# Editing a minibinder against the anti-sigma F factor antagonist

The target is the anti-sigma F factor antagonist from Eubacteriales.

Target sequence: MDLKFEKYDEILIVNMMGELDHHSAEEVRVRIDDRIDRDNIQKLILNFSGVSFMDSSGIGVVVARNKKLAGKGGALCICNIRDSVNKVFELTGLYKIIKHYKTVDEAVRCI

Starting binder: SMEEKLRSLIQQLLEAFFAYLVNPNNDKDGPASPEVQRQLRRFFSLFRKIVKVAKAGTYSPETAEFARDLIAIFRHV

In silico complex, binder last:
Amino acid sequence: MDLKFEKYDEILIVNMMGELDHHSAEEVRVRIDDRIDRDNIQKLILNFSGVSFMDSSGIGVVVARNKKLAGKGGALCICNIRDSVNKVFELTGLYKIIKHYKTVDEAVRCI
Amino acid sequence: SMEEKLRSLIQQLLEAFFAYLVNPNNDKDGPASPEVQRQLRRFFSLFRKIVKVAKAGTYSPETAEFARDLIAIFRHV
Repeated sequence: MDLKFEKYDEILIVNMMGELDHHSAEEVRVRIDDRIDRDNIQKLILNFSGVSFMDSSGIGVVVARNKKLAGKGGALCICNIRDSVNKVFELTGLYKIIKHYKTVDEAVRCI
Repeated sequence: SMEEKLRSLIQQLLEAFFAYLVNPNNDKDGPASPEVQRQLRRFFSLFRKIVKVAKAGTYSPETAEFARDLIAIFRHV
């Protein structure tokens, strides 16, 4: 799993590439949390365009970051969900608690 | 029926998982609270039952695919 961070205005965009699963989840969590804390980020966009697979460990990363940002008075959203990952969000009911958008541009406008 | 039993177990698993996910105490450092521990025990009990029941019977293609997808999502919890 590779992460590329971009900052636009006060929004941190995390471009993820690979599989978000039990092998990668801890490193992803640590790197995102470090950047959120270091830059005092209030708005976080997780870009899933490069994510081919996600399991329950990956779900944990997303939900915990959503709670972290909400606890700071901020917000999290996700975008560019592929069909394979979309099934995970739909089956588990996560779209009920996580805002999602089709593109990064839409996410930037709406967060 | 076995079909109904498997679908009921899957519904219960998803409800248990969602309750765990929205619990504000599930991401705290240190030992899990007694409530979170109960939620996790119930979740794993249901998951083990689903694996056993899915192996024991024959199901419609739709139910079989649904069970396989859920098992793949949760196999490393």

Every structure and binding outcome here is computed, and nothing has been measured.

## F17L, F18L and L21A

On the binder's first helix, Phe17 rests on target Ile59 and Thr92, and Phe18 on target Ile97. Leu21 meets target Ile59, Val63 and Leu94. With all three made smaller, is binding tightened or loosened?

Greatly loosened, the prediction says. No reliable bound arrangement emerges, perhaps because too much hydrophobic surface is gone. The starting binder remains the parent.

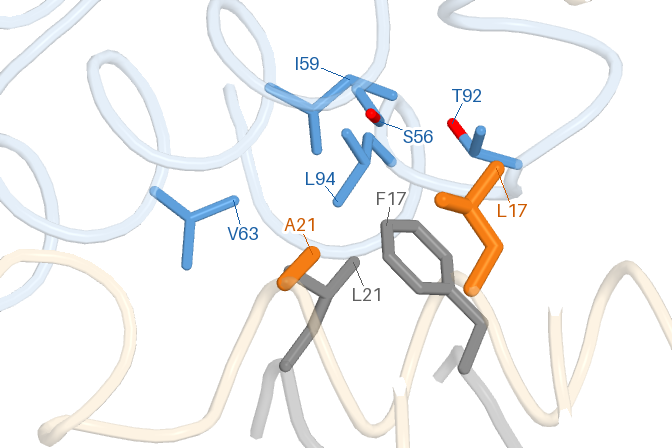
L21A and F17L appear with old side chains in gray, new ones in orange, and target Ile59, Val63, Thr92 and Leu94 in blue. Each close-up shows one of several predicted models, with close polar atoms joined by dashes; the discussion ignores those that don't recur across predictions.

## L70I

Leu70, on the binder's third helix, has no lasting target contact. How does L70I alter recognition?

Predicted recognition improves, and the edit is kept. Ile70 only grazes target Leu91, while binder Phe18 gains contact with target Gly93, so the benefit may be indirect.

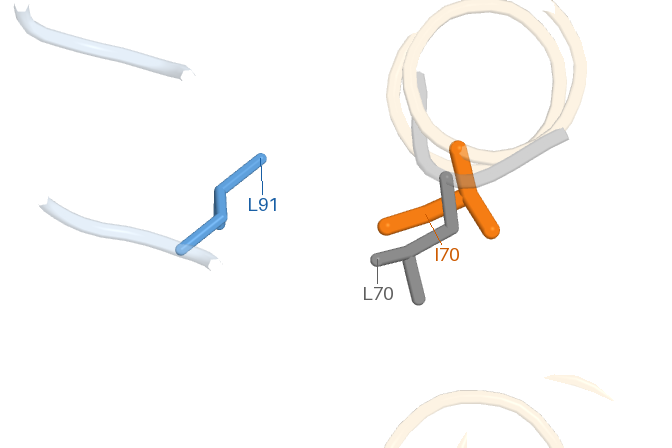
L70I is shown beside target Leu91.

## I73F

Ile73, on the same helix, lies against target Val88 and hydrogen-bonds through its backbone to target Ser56. Does I73F make a better or a worse binder?

A worse one, as modelled. Phe73 keeps those interactions and adds packing on target Asp55, Ser56 and Ile59. The ring may fit less comfortably despite touching more.

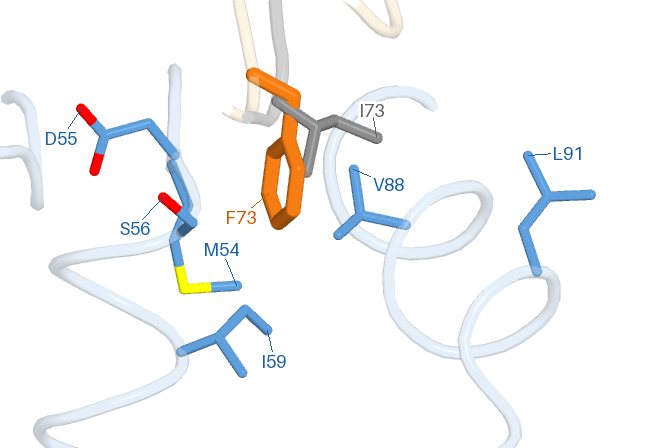
I73F is shown with target Asp55, Ser56, Ile59 and Val88.

## F74L

Next along the binder, Phe74 leans on target Ser56. Does F74L tighten or loosen binding?

It loosens predicted binding. Leu74 hardly reaches Ser56, and binder Leu21 loses target Leu94. Leucine probably fills this space less well than the ring.

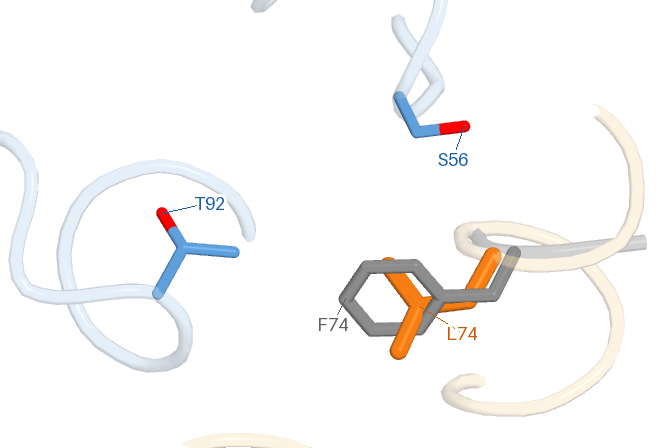
F74L is shown with target Ser56 and Thr92.

## K28L

Lys28 sits in a binder loop without a steady partner on the target. What does K28L do to recognition?

Predicted recognition improves greatly, and this variant becomes the parent. Leu28 settles onto target Val63, Ala64 and Lys67, plausibly burying nonpolar surface that suits leucine better than lysine. Binder Asp29 also gains a salt bridge to target Arg65, despite nearing the target's like-charged Asp33.

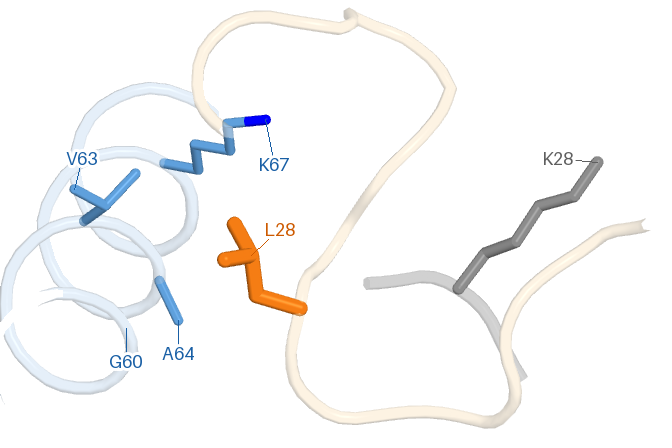
K28L is shown with target Val63, Ala64 and Lys67, the old binder overlaid on the new pose.

## H76N

His76, in the binder's tail, rests against target His22. Is the binder better or worse with H76N?

Neither; it is predicted to be comparable, and the parent stays. Asn76 keeps the contact and adds a hydrogen bond to His22, which may merely replace one to water.

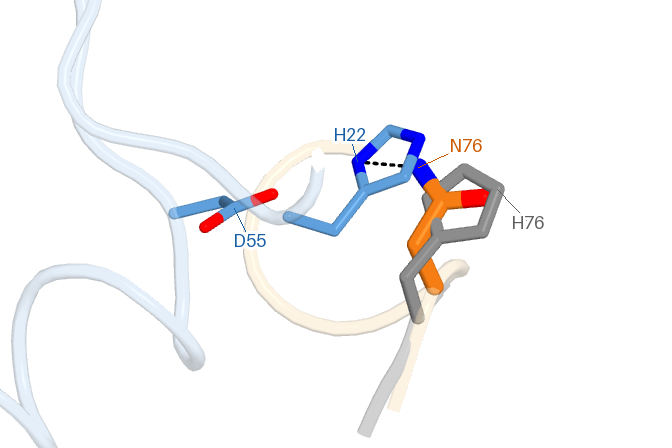
H76N is shown with target His22 and Asp55.

## H76Y

H76Y offers target His22 a larger ring in place of the same histidine. Is binding tightened or loosened?

Seemingly neither, in the prediction. Tyr76 still meets His22 and adds a backbone hydrogen bond with target Ser57. The position appears tolerant, and the parent keeps histidine.

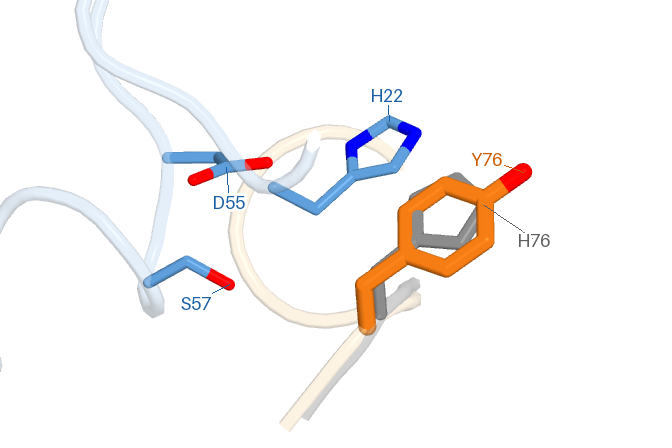
H76Y is shown with target His22, Asp55 and Ser57.

## D29K

In the binder loop, Asp29 pairs with target Arg65 while lying near target Asp33. How does reversing its charge alter recognition?

Predicted recognition worsens sharply. The salt bridge disappears, and Lys29 approaches the target's positive Lys68, apparently trading attraction for repulsion.

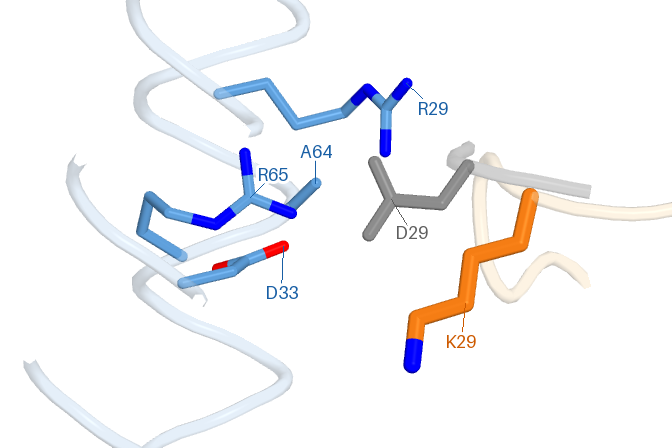
D29K is shown with target Arg29, Asp33 and Arg65.

## L14Y

Leu14, on the binder's first helix, brushes target Leu91 and Thr92. Does L14Y give a better or a worse binder?

A far worse one, by prediction. Yet Tyr14 packs against target Leu91, Thr92 and Gly93 and hydrogen-bonds to target Lys96. These contacts do not explain the loss.

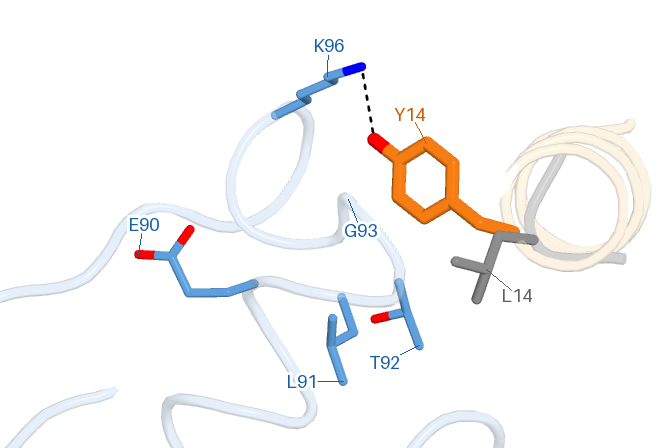
L14Y is shown with target Leu91, Thr92, Gly93 and Lys96.

## N25I, N26S and S33G

Of these binder loop residues, only Asn26 steadily engages the target, through a backbone hydrogen bond with its Lys67. Do the edits tighten or loosen binding?

Modelled binding is much looser. Ser26 only skims Lys67, binder Leu28 loses its hold on that residue, and Ile25 and Gly33 make no steady contact. Together, the edits may unsettle the loop's shape.

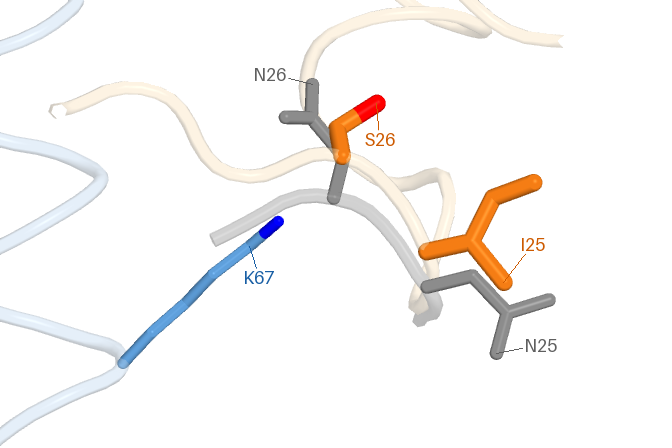
N26S and N25I are shown with target Lys67.

## F17N

Binder Phe17 covers target Ser56, Ile59 and Thr92. How does a small, polar asparagine alter recognition?

Predicted recognition is essentially unchanged, and the edit is not kept. Asn17 just grazes Thr92, while binder Glu65 gains a salt bridge to target Lys87. Either the ring contributes little or that bridge may compensate.

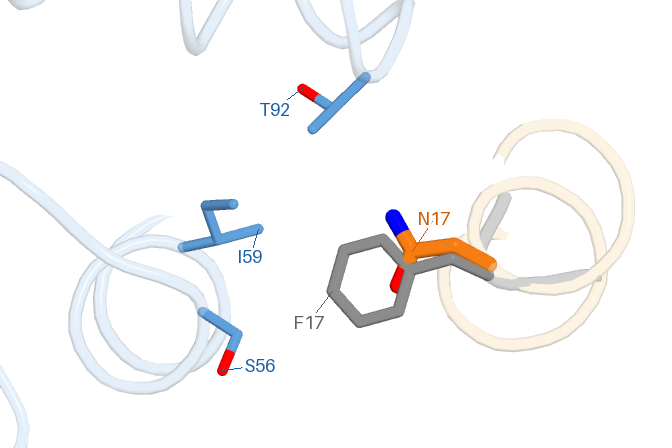
F17N is shown with target Ser56, Ile59 and Thr92.

## D29W

D29W swaps the loop aspartate that pairs with target Arg65 for a large, neutral ring. Is this a better or a worse binder?

Much worse, as computed. Trp29 lies on target Ala64, but that packing seems a poor substitute for the salt bridge, which lysine also gives up.

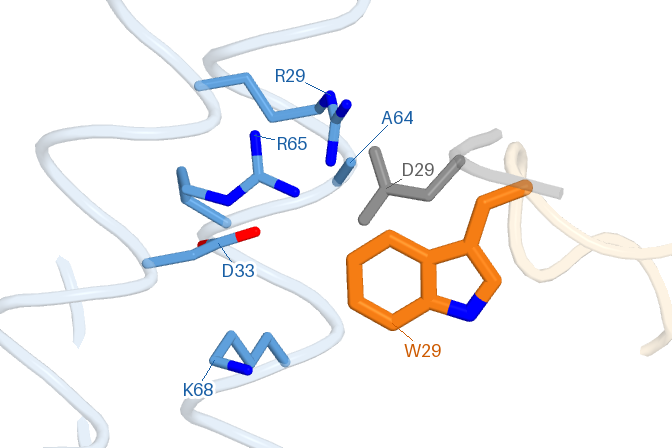
D29W is shown with target Asp33, Ala64, Arg65 and Lys68.

## L14R, F44R and F66L

Binder Leu14 lightly touches target Leu91 and Thr92. Phe44, on the second helix, has no steady target contact, and Phe66, on the third, presses on Leu91. With these edits, is binding tightened or loosened?

Tightened, by the look of the prediction, and all three carry forward. Arg14 packs against Leu91 and hydrogen-bonds to the backbone of target Glu90 and Leu91. Leu66 retains its Leu91 contact, and binder Glu65 pairs with target Lys87. Flexible arginine may fit where tyrosine does not, though no single edit can take the credit.

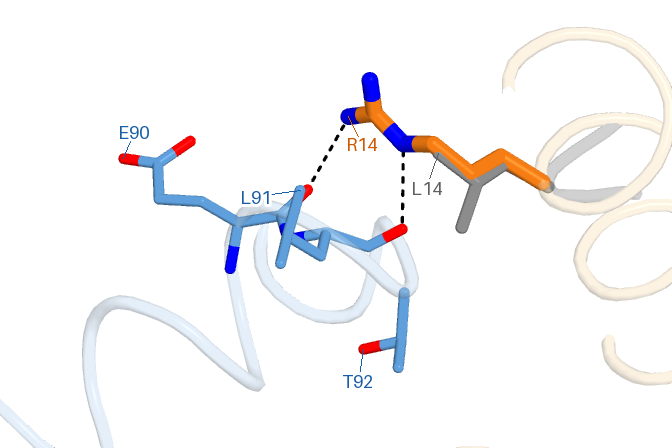
L14R is shown with target Glu90, Leu91 and Thr92.

## D27I

Asp27, in the binder loop, only brushes target Ala64. How does D27I affect recognition?

Predicted recognition stays about the same, so the parent stands. Ile27 is just as peripheral, probably burying too little surface to matter.

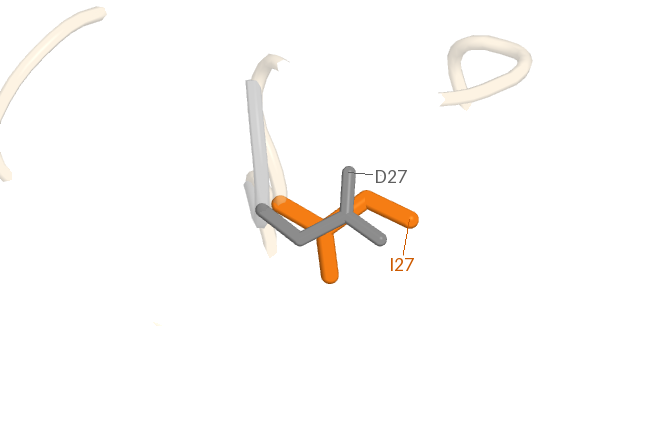
D27I is shown with no target residue close enough to draw.

## V22R, A72M and F74L

Binder Val22, on the first helix, contacts target Ile97. On the third, Ala72 grazes target Phe53 and Asp55, and Phe74 now rests on target Thr92. Is the edited binder better or worse?

Worse, according to the prediction. Arg22 keeps Ile97 and Met72 packs against Phe53, but Leu74 merely skims target Ser56, and binder Arg14 loses its bond to target Glu90. F74L is a plausible cause, since it also hurts alone.

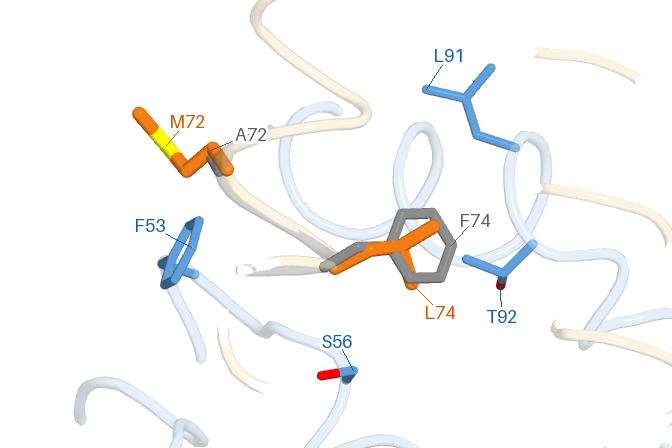
F74L and A72M are shown with target Phe53, Ser56 and Thr92.

## D29F, D69E and I73W

Binder Asp29 pairs with target Arg65, and the third helix's Asp69 with target Lys87. Ile73 sits against target Val88 and Leu91. Do larger residues here tighten or loosen binding?

They loosen predicted binding greatly. Glu69 keeps its salt bridge and both new rings find extra packing, but the Arg65 pairing is gone, and binder Arg14, Leu21 and Leu28 lose contacts. This fits the single edits, where losing Asp29 or enlarging Ile73 is costly.

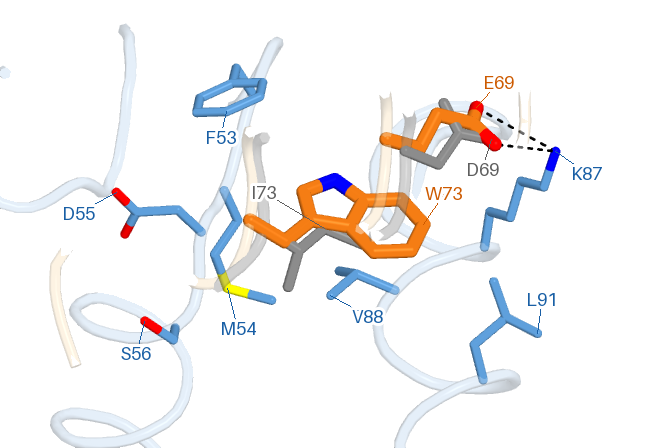
I73W and D69E are shown with target Phe53, Lys87, Val88 and Leu91.

## D27T

D27T puts a small, neutral side chain where binder Asp27 skims target Ala64. How does recognition change?

It is unchanged in the model, and aspartate stays. Thr27 makes the same faint contact, suggesting that charge matters little here.

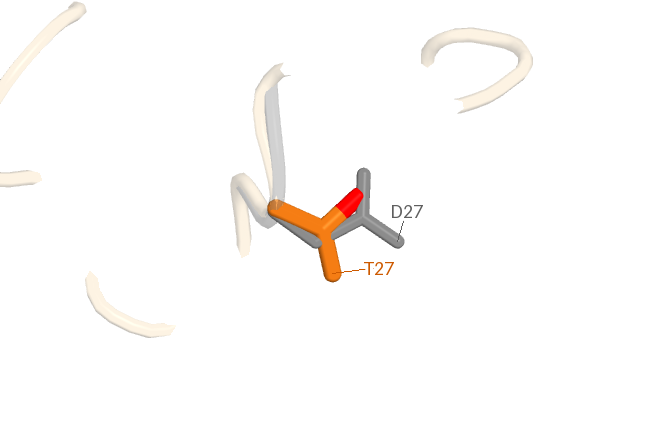
D27T is shown with no target residue in drawing range.

## R14W, F18Q and I73L

Binder Arg14 bonds to the backbone of target Glu90 and Leu91. Phe18 covers target Gly93, Lys96 and Ile97, and Ile73 meets target Val88 and Leu91. Does replacing them make a better or a worse binder?

A far worse one is predicted. Trp14 loses the Glu90 bond, Gln18 scarcely reaches Gly93, and Leu73 exchanges Leu91 for target Asp55. Lost hydrophobic packing is a likely contributor, but the edits' effects cannot be separated.

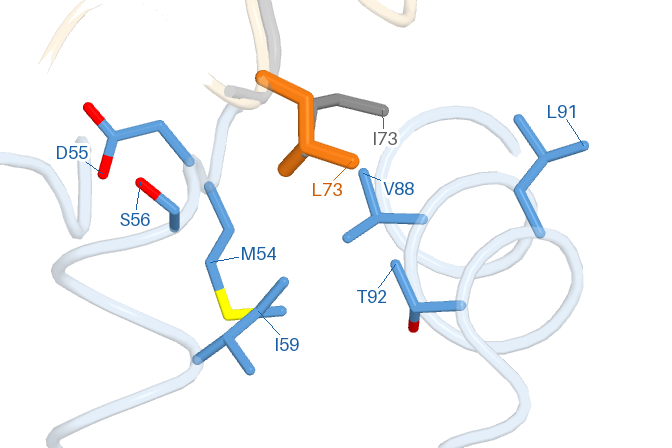
I73L is shown with target Asp55, Ser56, Val88 and Leu91.

## K5E, D27P and H76Y

Binder Lys5, on the first helix, has no steady target contact. Asp27 grazes target Ala64, and His76 both touches and hydrogen-bonds to target His22. With these edits, is binding tightened or loosened?

Seemingly neither, as modelled, and the parent stays. Glu5 and Pro27 remain peripheral, while Tyr76 keeps the packing without the hydrogen bond, which again looks dispensable.

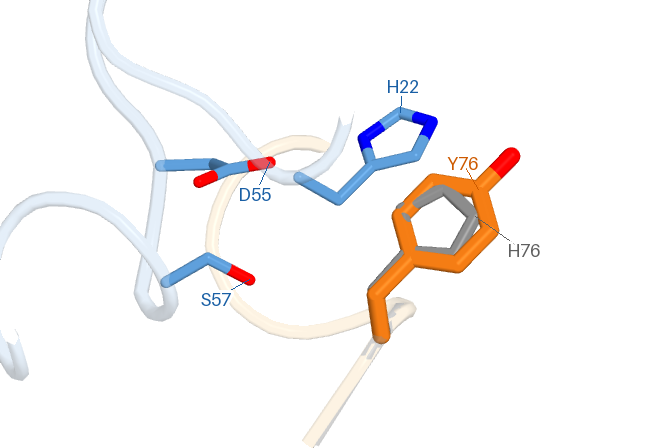
H76Y is shown with target His22, Asp55 and Ser57.

## What this target wants from a binder

The best design carries L70I, K28L, L14R, F44R and F66L, and is predicted to bind far better than the start.

Its sequence: SMEEKLRSLIQQLREAFFAYLVNPNNDLDGPASPEVQRQLRRFRSLFRKIVKVAKAGTYSPETAELARDIIAIFRHV

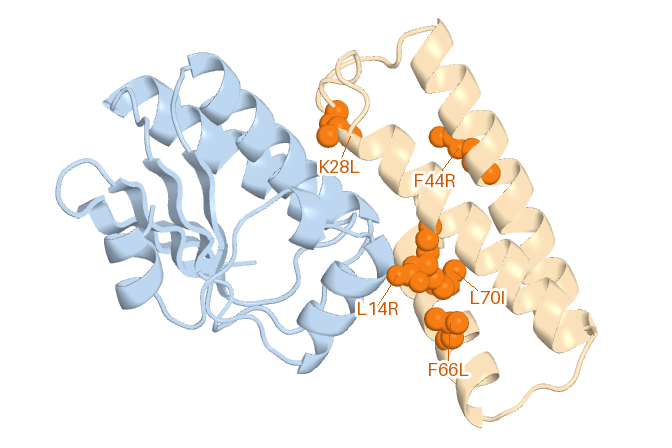
The whole complex shows the target in pale blue and the binder in pale orange, with side chains that differ from the start as orange spheres.

The predictions favor a binder loop with hydrophobic Leu28 against target Val63, Ala64 and Lys67, followed by acidic Asp29 facing target Arg65. On the third helix, they favor isoleucine at 70 and 73 and phenylalanine at 74, with binder Glu65 and Asp69 pairing with target Lys87.

On the first helix, they favor nonpolar Phe18 and Leu21 over the target's Ile59, Val63 and Ile97, and an arginine at 14 reaching the target backbone. These preferences, like that for binder Asn26, rest on combined edits. Binder positions 17, 27 and 76 tolerate the single edits tried.

The predictions disfavor removing the acid at binder position 29, placing aromatic rings at 14 or 73, and shrinking Phe74 to leucine. A larger side chain that touches more of this target is often predicted to bind it less well.